# Editing a minibinder against a HEAT repeat-containing PBS lyase

An exposed tyrosine stood out among the many acidic side chains at this site on a HEAT repeat-containing PBS lyase from Myxococcaceae. A 90-residue minibinder was modelled against it. All structures and binding changes came from computational predictions, and none was measured.

Target sequence: MIALSRDSDEDVRNRATFSLGSQAEEVDTPELRDALFDRLTESDMELRGEALVGLALRKDPRVLEPLRRELESSEVVVLAVEAAEKLEDTSLLPLLHRLRDRAGDANSYFRSVLADAIAHLEALAR

Starting binder: GSKERAERVKLLLKLVEEEIEEVLKEAKEEGKEDLSAEELAEKIWERVRKRYFKEYPNYDEREVQLLAYHFMYLLNPKFEDVYIYRPKNQ

Modelled complex:
């Protein structure tokens, strides 16, 4: 019990450090982009979501197809919605509208993040 | 810049960790252990938000909230359903 709790704390600190690094858009190298792109194949939706946001912040065009697939999936991590907002590609609006239409049973947090992303992209499209 | 951001993130993680513990303890003491993960996360966020923005009042609340909910999931997997949309009736 204690060892597992301590391992979880260390894992969380390590992942928090990585999340800070992957989202720090002032750091942008081809090597970082490739590392983020490679993470799009992770089975863990949270890790894929971090990579989506990291690539979206850097406007890496390789993110668009994977992001569309994540937003079209039956299960959607909220970071995919954040990535759509950060990428600022208004071609994603139809997918976001369809997600909103089918995710009426989503919790209020998810729905609010989605509404913000839609509003942001709609403002850009005007 | 990056040192100050690291300090803010470190504070946010600490606050989320503490408020998870307090909100879960409070729910147990009040006989409300059947509150949904969504309800618990909202309680945790409100407490974290008040404490965090007292120290750092000039940051975007949505961006901080996204990271706080991320930390809830990382610290306790019961919050996975808050962070991931999964259709309930498939």
């Amino acid at each position: 019990m204690i060892a597992l709790s301590r391992d979880s704390d260390e894992d969380v600190r390590n992942r928090a450090t990585f999340s800070l690094g992957s989202q720090a858009e002032e750091v942008d190298t081809p090597e970082l982009r490739d590392a983020l792109f490679d993470r799009l194949t992770e089975s863990d939706m949270e890790l894929r979501g971090e990579a989506l946001v990291g690539l979206a912040l850097r406007k890496d065009p390789r993110v668009l197809e994977p992001l569309r697939r994540e937003l079209e999936s039956s299960e959607v991590v909220v970071l995919a919605v954040e990535a759509a907002e950060k990428l600022e590609d208004t071609s994603l609006l139809p997918l976001l509208h369809r997600l909103r239409d089918r995710a009426g049973d989503a919790n209020s947090y998810f729905r609010s993040v989605l509404a913000d992303a839609i509003a942001h992209l709609e403002a850009l499209a005007r | 810049g990056s040192k100050e951001r690291a300090e803010r993130v470190k504070l946010l993680l600490k606050l989320v960790e503490e408020e998870i513990e307090e909100v879960l303890k409070e729910a147990k003491e009040e006989g409300k252990e059947d509150l949904s993960a969504e309800e618990l996360a909202e309680k945790i966020w409100e407490r974290v938000r008040k404490r965090y923005f007292k120290e750092y009042p000039n940051y975007d609340e949505r961006e901080v909230q996204l990271l706080a909910y991320h930390f809830m999931y990382l610290l306790n997997p019961k919050f996975e359903d808050v962070y991931i949309y999964r259709p309930k009736n498939q």

Below, "position" always refers to the binder, while residue names such as Y109 refer to the target unless marked otherwise.

## Design 1

The edits were L to A at position 13, L to K at position 66 and H to R at position 70. The first leucine grazed the target, the second lay against E82 and V113, and the histidine hydrogen-bonded to E46 and E50.

This variant was predicted to be a better binder than the starting design and became the running best. In helix 3, the lysine added salt bridges to E85 and D116, while the arginine paired with E50, hydrogen-bonded to S22 and rested against F18 and L79. The alanine made no lasting contact. Positive charge probably suited this acidic surface, though no edit was tested alone.

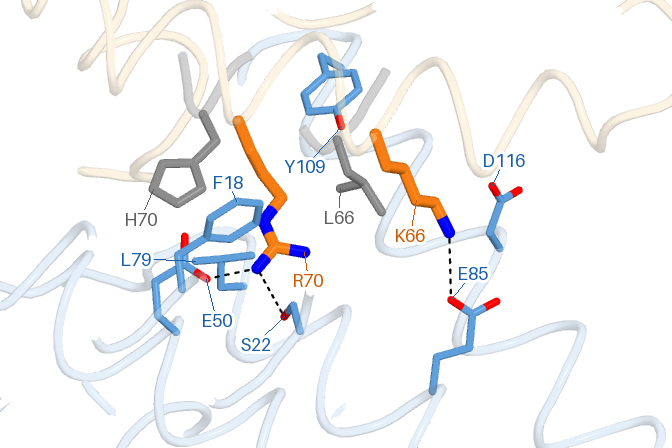
H to R at position 70 and L to K at position 66 (old side chains gray, new orange), with target F18, E50, E85 and D116 in blue. Only one of the repeated predictions is pictured each time, with dashes for its possible hydrogen bonds; the description keeps to bonds found in a majority of the models.

## Design 2

The only edit was Y to R at position 83, in helix 4. The tyrosine had touched E46, V77, V78 and L79, sharing a backbone hydrogen bond with V78.

Predicted affinity was higher, making this the running best. The arginine kept the backbone bond and formed a salt bridge with E46, which plausibly outweighed the lost packing against V77 and L79.

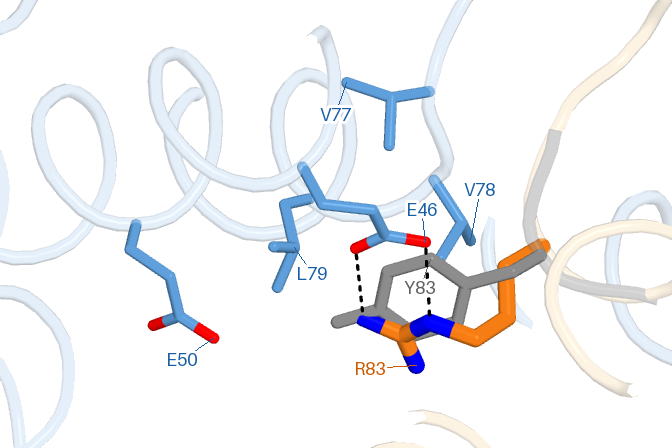
Y to R at position 83, with target E46, V77, V78 and L79.

## Design 3

This design combined L to Y at position 67, R to K at position 70 and R to K at position 83. The leucine had touched F18, and the arginines had paired with E50 and E46.

The combination greatly impaired predicted binding. The binder shifted, and the tyrosine met L20. Both lysines kept their salt bridges but lost the arginines' packing, suggesting that charge alone was insufficient, although the bulky tyrosine may also have contributed.

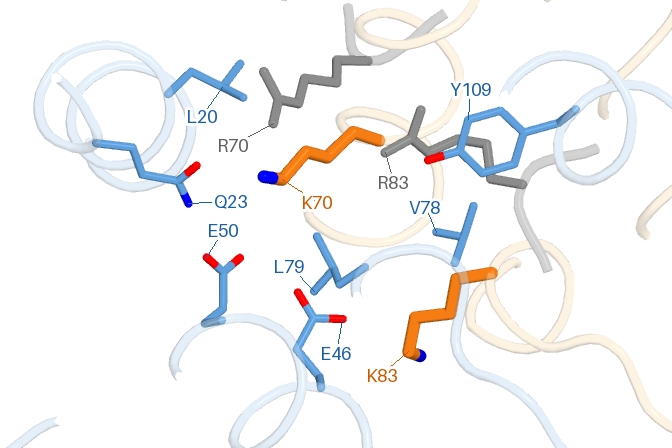
R to K at positions 70 and 83, with target E46, E50 and V78.

## Design 4

The edit was E to D at position 33, a loop site with no lasting target contact.

The modelled complex seemed about as tightly bound, and the edit was not kept. The aspartate also stayed clear of the target, so its shorter reach presumably mattered little.

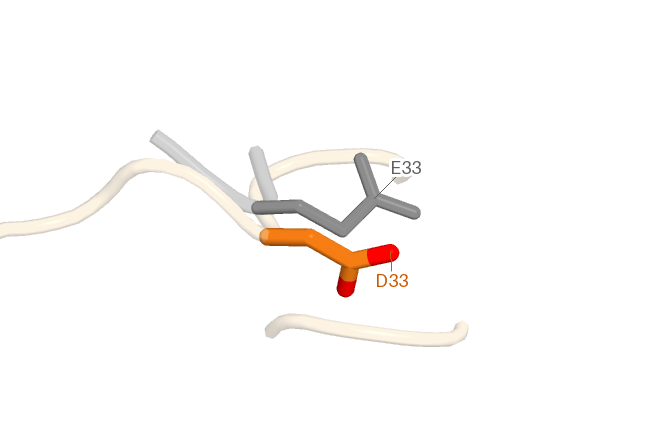
E to D at position 33, with no target residue close enough to draw.

## Design 5

The edits were K to R at position 66, L to H at position 67, Y to W at position 69 and R to Q at position 86. The old residues' partners included E85, F18, Y109 and E75, respectively.

The variant was computed to be a far worse binder than the running best. All four partners remained, although the E75 salt bridge became a hydrogen bond and binder R62 left S112. These modest changes did not explain so large a loss.

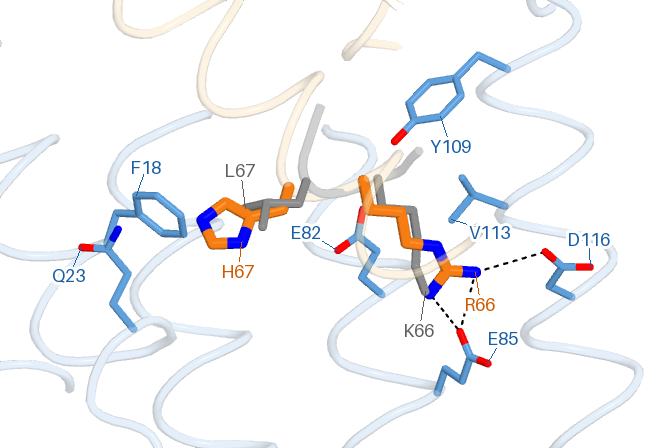
K to R at position 66 and L to H at position 67, with target F18, E85 and D116.

## Design 6

L to K at position 67 came with L to Y at position 74 and V to I at position 82. Both leucines had touched F18, and the backbone at positions 74 and 82 had bonded to R15 and N107.

Predicted affinity seemed about the same, so the running best stood. The lysine made little contact, the tyrosine hydrogen-bonded to E50, and the isoleucine retained N107. New contacts may have offset those lost at F18.

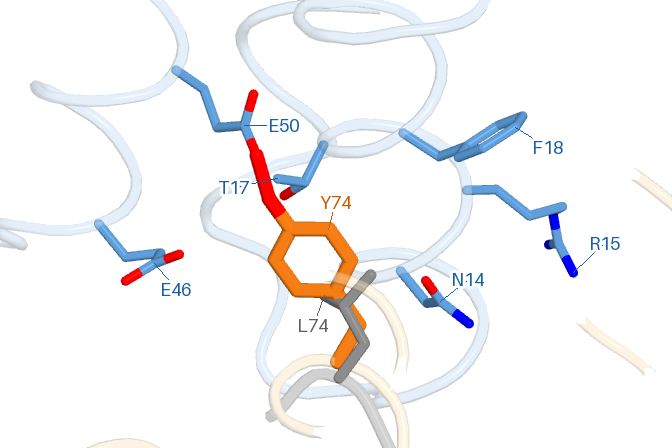
L to Y at position 74, with target N14, F18, E46 and E50.

## Design 7

The edits were K to V at position 66, R to V at position 83, R to H at position 86 and P to N at position 87. The basic residues had paired with E85, E46 and E75, and the proline had touched S74.

Together they impaired predicted binding. The asparagine gained a backbone bond to S74, but all three salt bridges disappeared, which was the likely cost.

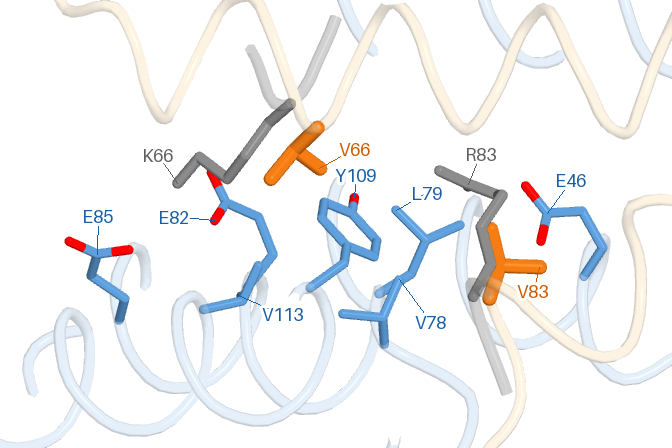
R to V at position 83 and K to V at position 66, with target E46, V78, E85 and V113.

## Design 8

This design carried V to L at position 9, A to L at position 13, Q to K at position 65 and L to M at position 74. The valine had grazed Q23, the alanine had no partner, the glutamine had touched Y109, and the leucine had contacted R15 and F18.

The modelled complex seemed more tightly bound and became the running best. Position 9 now rested against Q23, while the other three sites gained no partners. Closer packing by helix 1 may have helped, but the contacts gave no clear explanation.

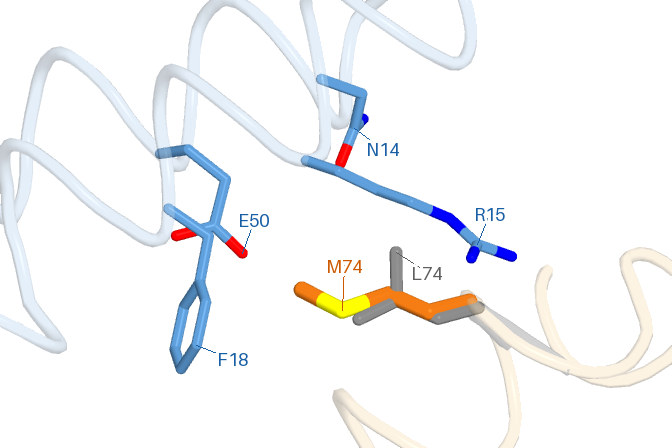
L to M at position 74, with target R15 and F18.

## Design 9

The edits were R to H at position 5, R to M at position 62, V to A at position 82 and R to L at position 86. The arginines had paired with E25, D116 and E75, and the valine's backbone had bonded to N107.

This variant was predicted to bind worse than the running best. The backbone bond survived, but the three salt bridges did not, again suggesting that the site rewarded positive charge.

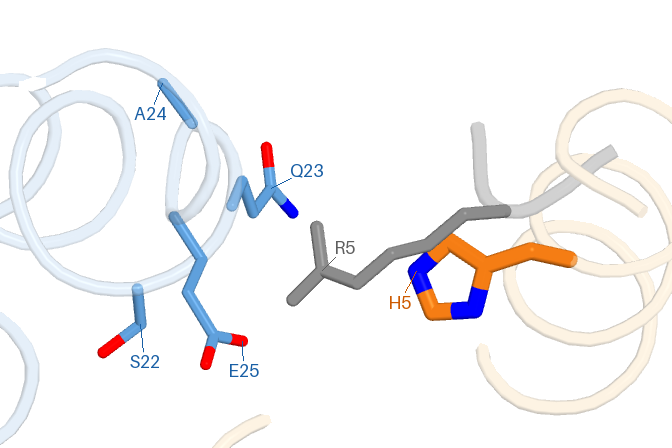
R to H at position 5, with target S22, Q23 and E25.

## Design 10

K to Y at position 65 joined Y to K at position 73 and Y to R at position 85. The first two sites had touched Y109 and E46. The loop tyrosine at position 85 had nestled among A103, A106 and F110, hydrogen-bonding to V76, R102 and D105.

Computed affinity was far lower. Positions 65 and 73 kept their partners, but the arginine abandoned the pocket for E75. Emptying that pocket probably hurt, though the edits were not separated.

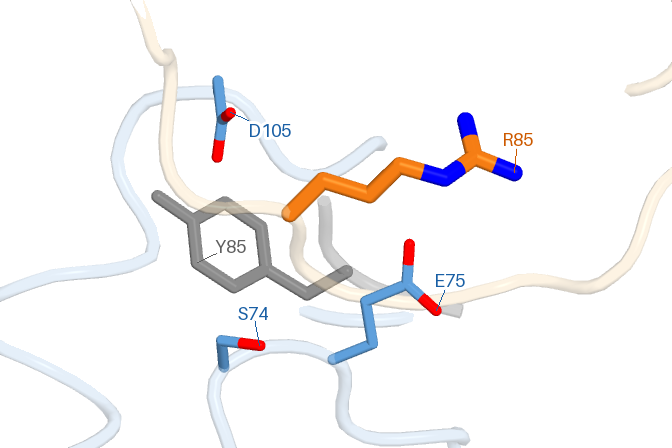
Y to R at position 85, with the old binder laid onto the new pose, near target S74, E75 and D105.

## Design 11

The edits were E to D at position 38, R to I at position 83 and P to A at position 87. The glutamate, in helix 2, had hydrogen-bonded to S108, the arginine had paired with E46, and the proline had touched S74.

This set sharply impaired predicted binding. The alanine retained S74, but the aspartate scarcely reached S108 and the isoleucine could not pair with E46. Both losses plausibly contributed.

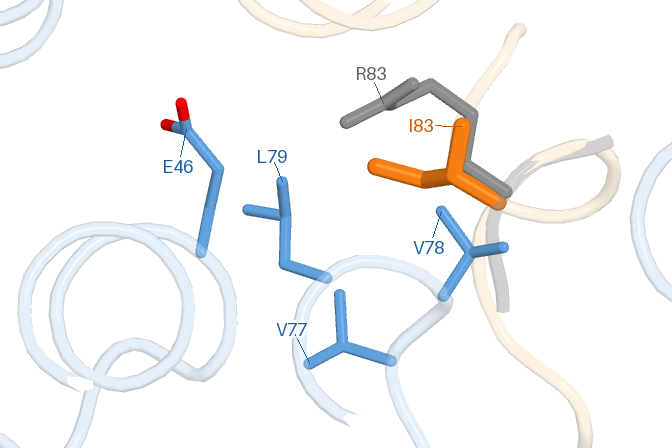
R to I at position 83, with target E46 and V78.

## Design 12

The edit was K to P at position 88, near the binder's end, where the lysine had only brushed D105.

The modelled complex seemed about as tightly bound, and the running best stayed. The proline settled against D105, apparently too peripheral a contact to matter.

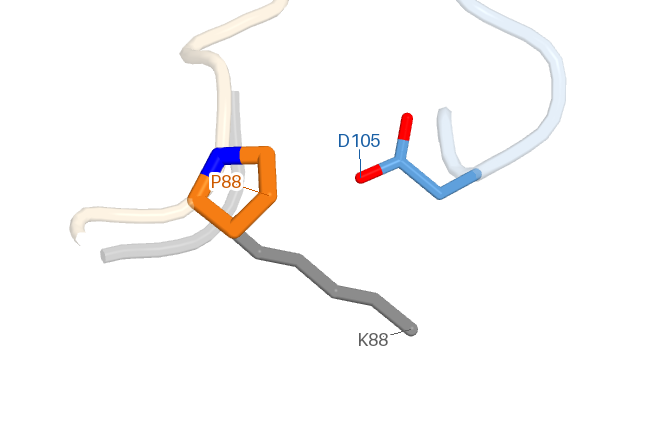
K to P at position 88, with target D105.

## Design 13

The edits were E to D at position 38, R to N at position 62, L to E at position 67 and D to E at position 81. The old residues had contacted N107 and S108, D116, F18 and, faintly, N107, respectively.

The variant was expected to be a worse binder than the running best. Position 38 kept one bond to S108, but the D116 salt bridge and the leucine's F18 contact vanished. Glutamate was probably a poor partner for that aromatic ring.

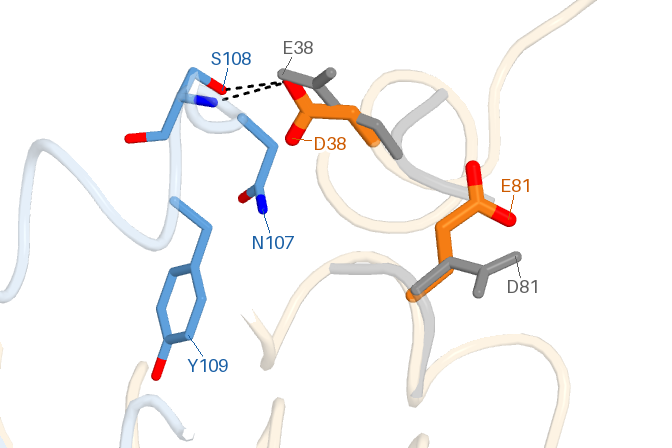
E to D at position 38 and D to E at position 81, with target N107, S108 and Y109.

## Design 14

This design combined R to E at position 5, R to K at position 62 and R to Y at position 83. These arginines had paired with E25, D116 and E46.

Predicted affinity was much lower. The lysine held D116, but the glutamate lost the target and the tyrosine lay against V77, V78 and L79 without engaging E46. Binder R70 also lost F18 and S22, so the damage seemingly spread beyond the edited sites.

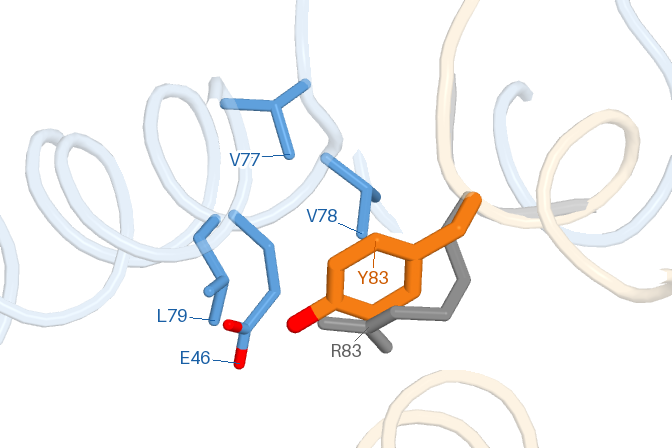
R to Y at position 83, with target E46, V77, V78 and L79.

## Design 15

The single edit was Y to W at position 85, where the tyrosine had filled the pocket beside A103, A106 and F110.

It hardly moved predicted binding and was not kept. The tryptophan stayed in the pocket, preserved the bonds to V76 and D105, and reached L99. Either large aromatic side chain apparently fitted.

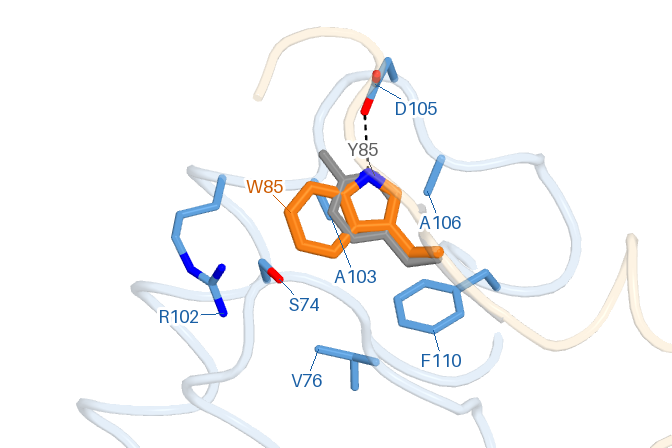
Y to W at position 85, with target V76, A103, D105 and F110.

## Design 16

Three edits restored starting residues: K to L at position 66, M to L at position 74 and R to Y at position 83. The outgoing side chains had engaged E85, F18 and E46.

The modelled complex seemed far more loosely bound. The replacements still touched the target, but position 74 left F18 and both salt bridges were gone. Losing those charge pairs probably contributed, consistent with design 2.

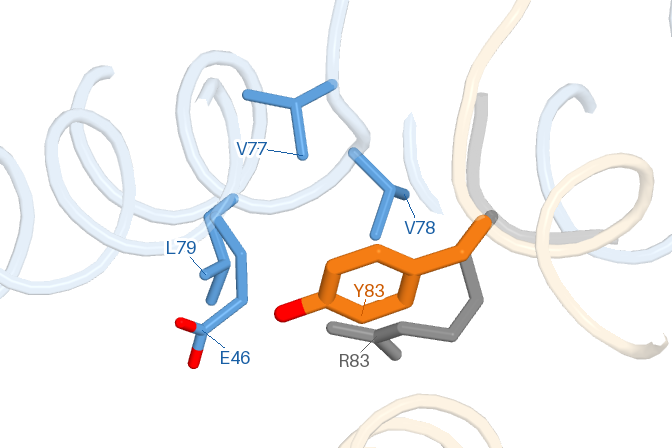
R to Y at position 83, beside target E46, V77, V78 and L79.

## Design 17

The edits were E to T at position 38, Y to W at position 69, Y to R at position 73 and V to R at position 82. The old residues' partners included S108, Y109, E46 and N107, respectively.

This variant was predicted to be a far worse binder. It could not be placed reliably on the target, so its contacts offered no explanation.

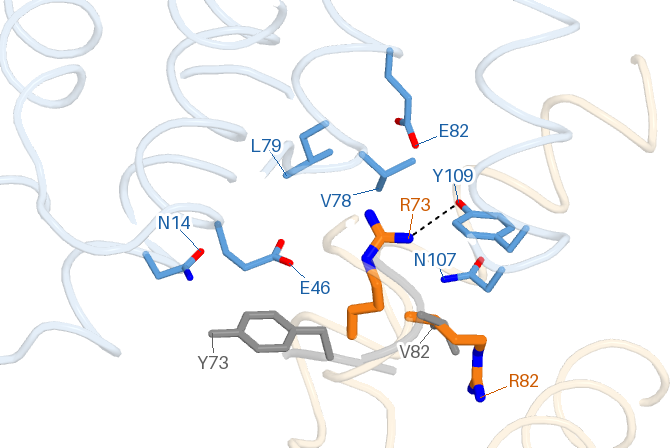
Y to R at position 73 and V to R at position 82, with target E46, N107 and Y109.

## Design 18

The edits were R to Y at position 62, Y to F at position 69, R to S at position 70 and R to V at position 83. The arginines had paired with D116, E50 and E46, and the tyrosine had leaned on Y109.

Computed affinity was lower than that of the running best. The phenylalanine retained Y109, while the new tyrosine and serine hydrogen-bonded to those three acids, probably compensating only partly for the lost salt bridges.

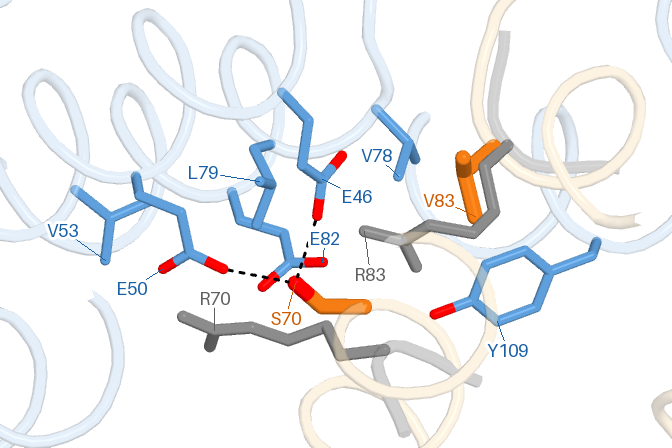
R to V at position 83 and R to S at position 70, with target E46, E50 and V78.

## What the predictions favored

Design 8 was the overall best, with far better predicted binding than the start. It carried the edits of designs 1, 2 and 8, which left position 13 back at leucine.

Final binder: GSKERAERLKLLLKLVEEEIEEVLKEAKEEGKEDLSAEELAEKIWERVRKRYFKEYPNYDEREVKKLAYRFMYMLNPKFEDVRIYRPKNQ

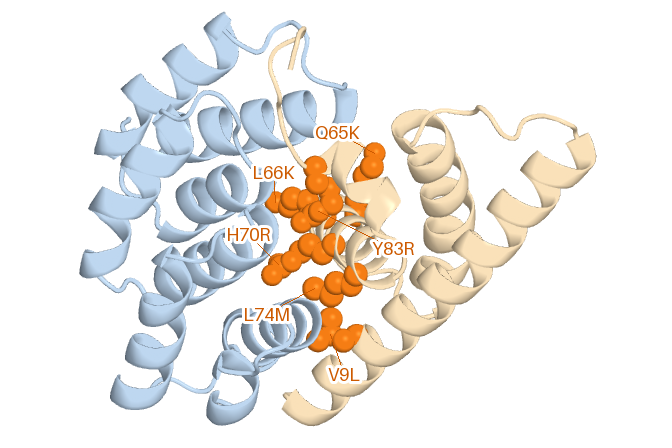
The final complex, with the target pale blue, the binder pale orange and side chains differing from the start as orange spheres.

The predictions favored long, positive side chains facing the target's acids. Arginine at position 83, against E46, had the clearest support because it helped on its own. Grouped edits also pointed to arginine at position 70 against E50, lysine at position 66 against E85, and arginines at positions 5, 62 and 86.

Around those charges, the favored interface had tyrosine or tryptophan at position 85 in the F110 pocket, tyrosine at position 69 against Y109, glutamate at position 38 reaching S108, and backbone bonds to V76 and V78. Nonpolar side chains covered F18, though positions 67 and 74 tolerated some change.

The predictions argued against stripping salt bridges or swapping the aromatic at position 85 for a charge. Lysine at positions 70 and 83, aspartate at position 38 and tryptophan at position 69 also looked best avoided, although each appeared only alongside other edits.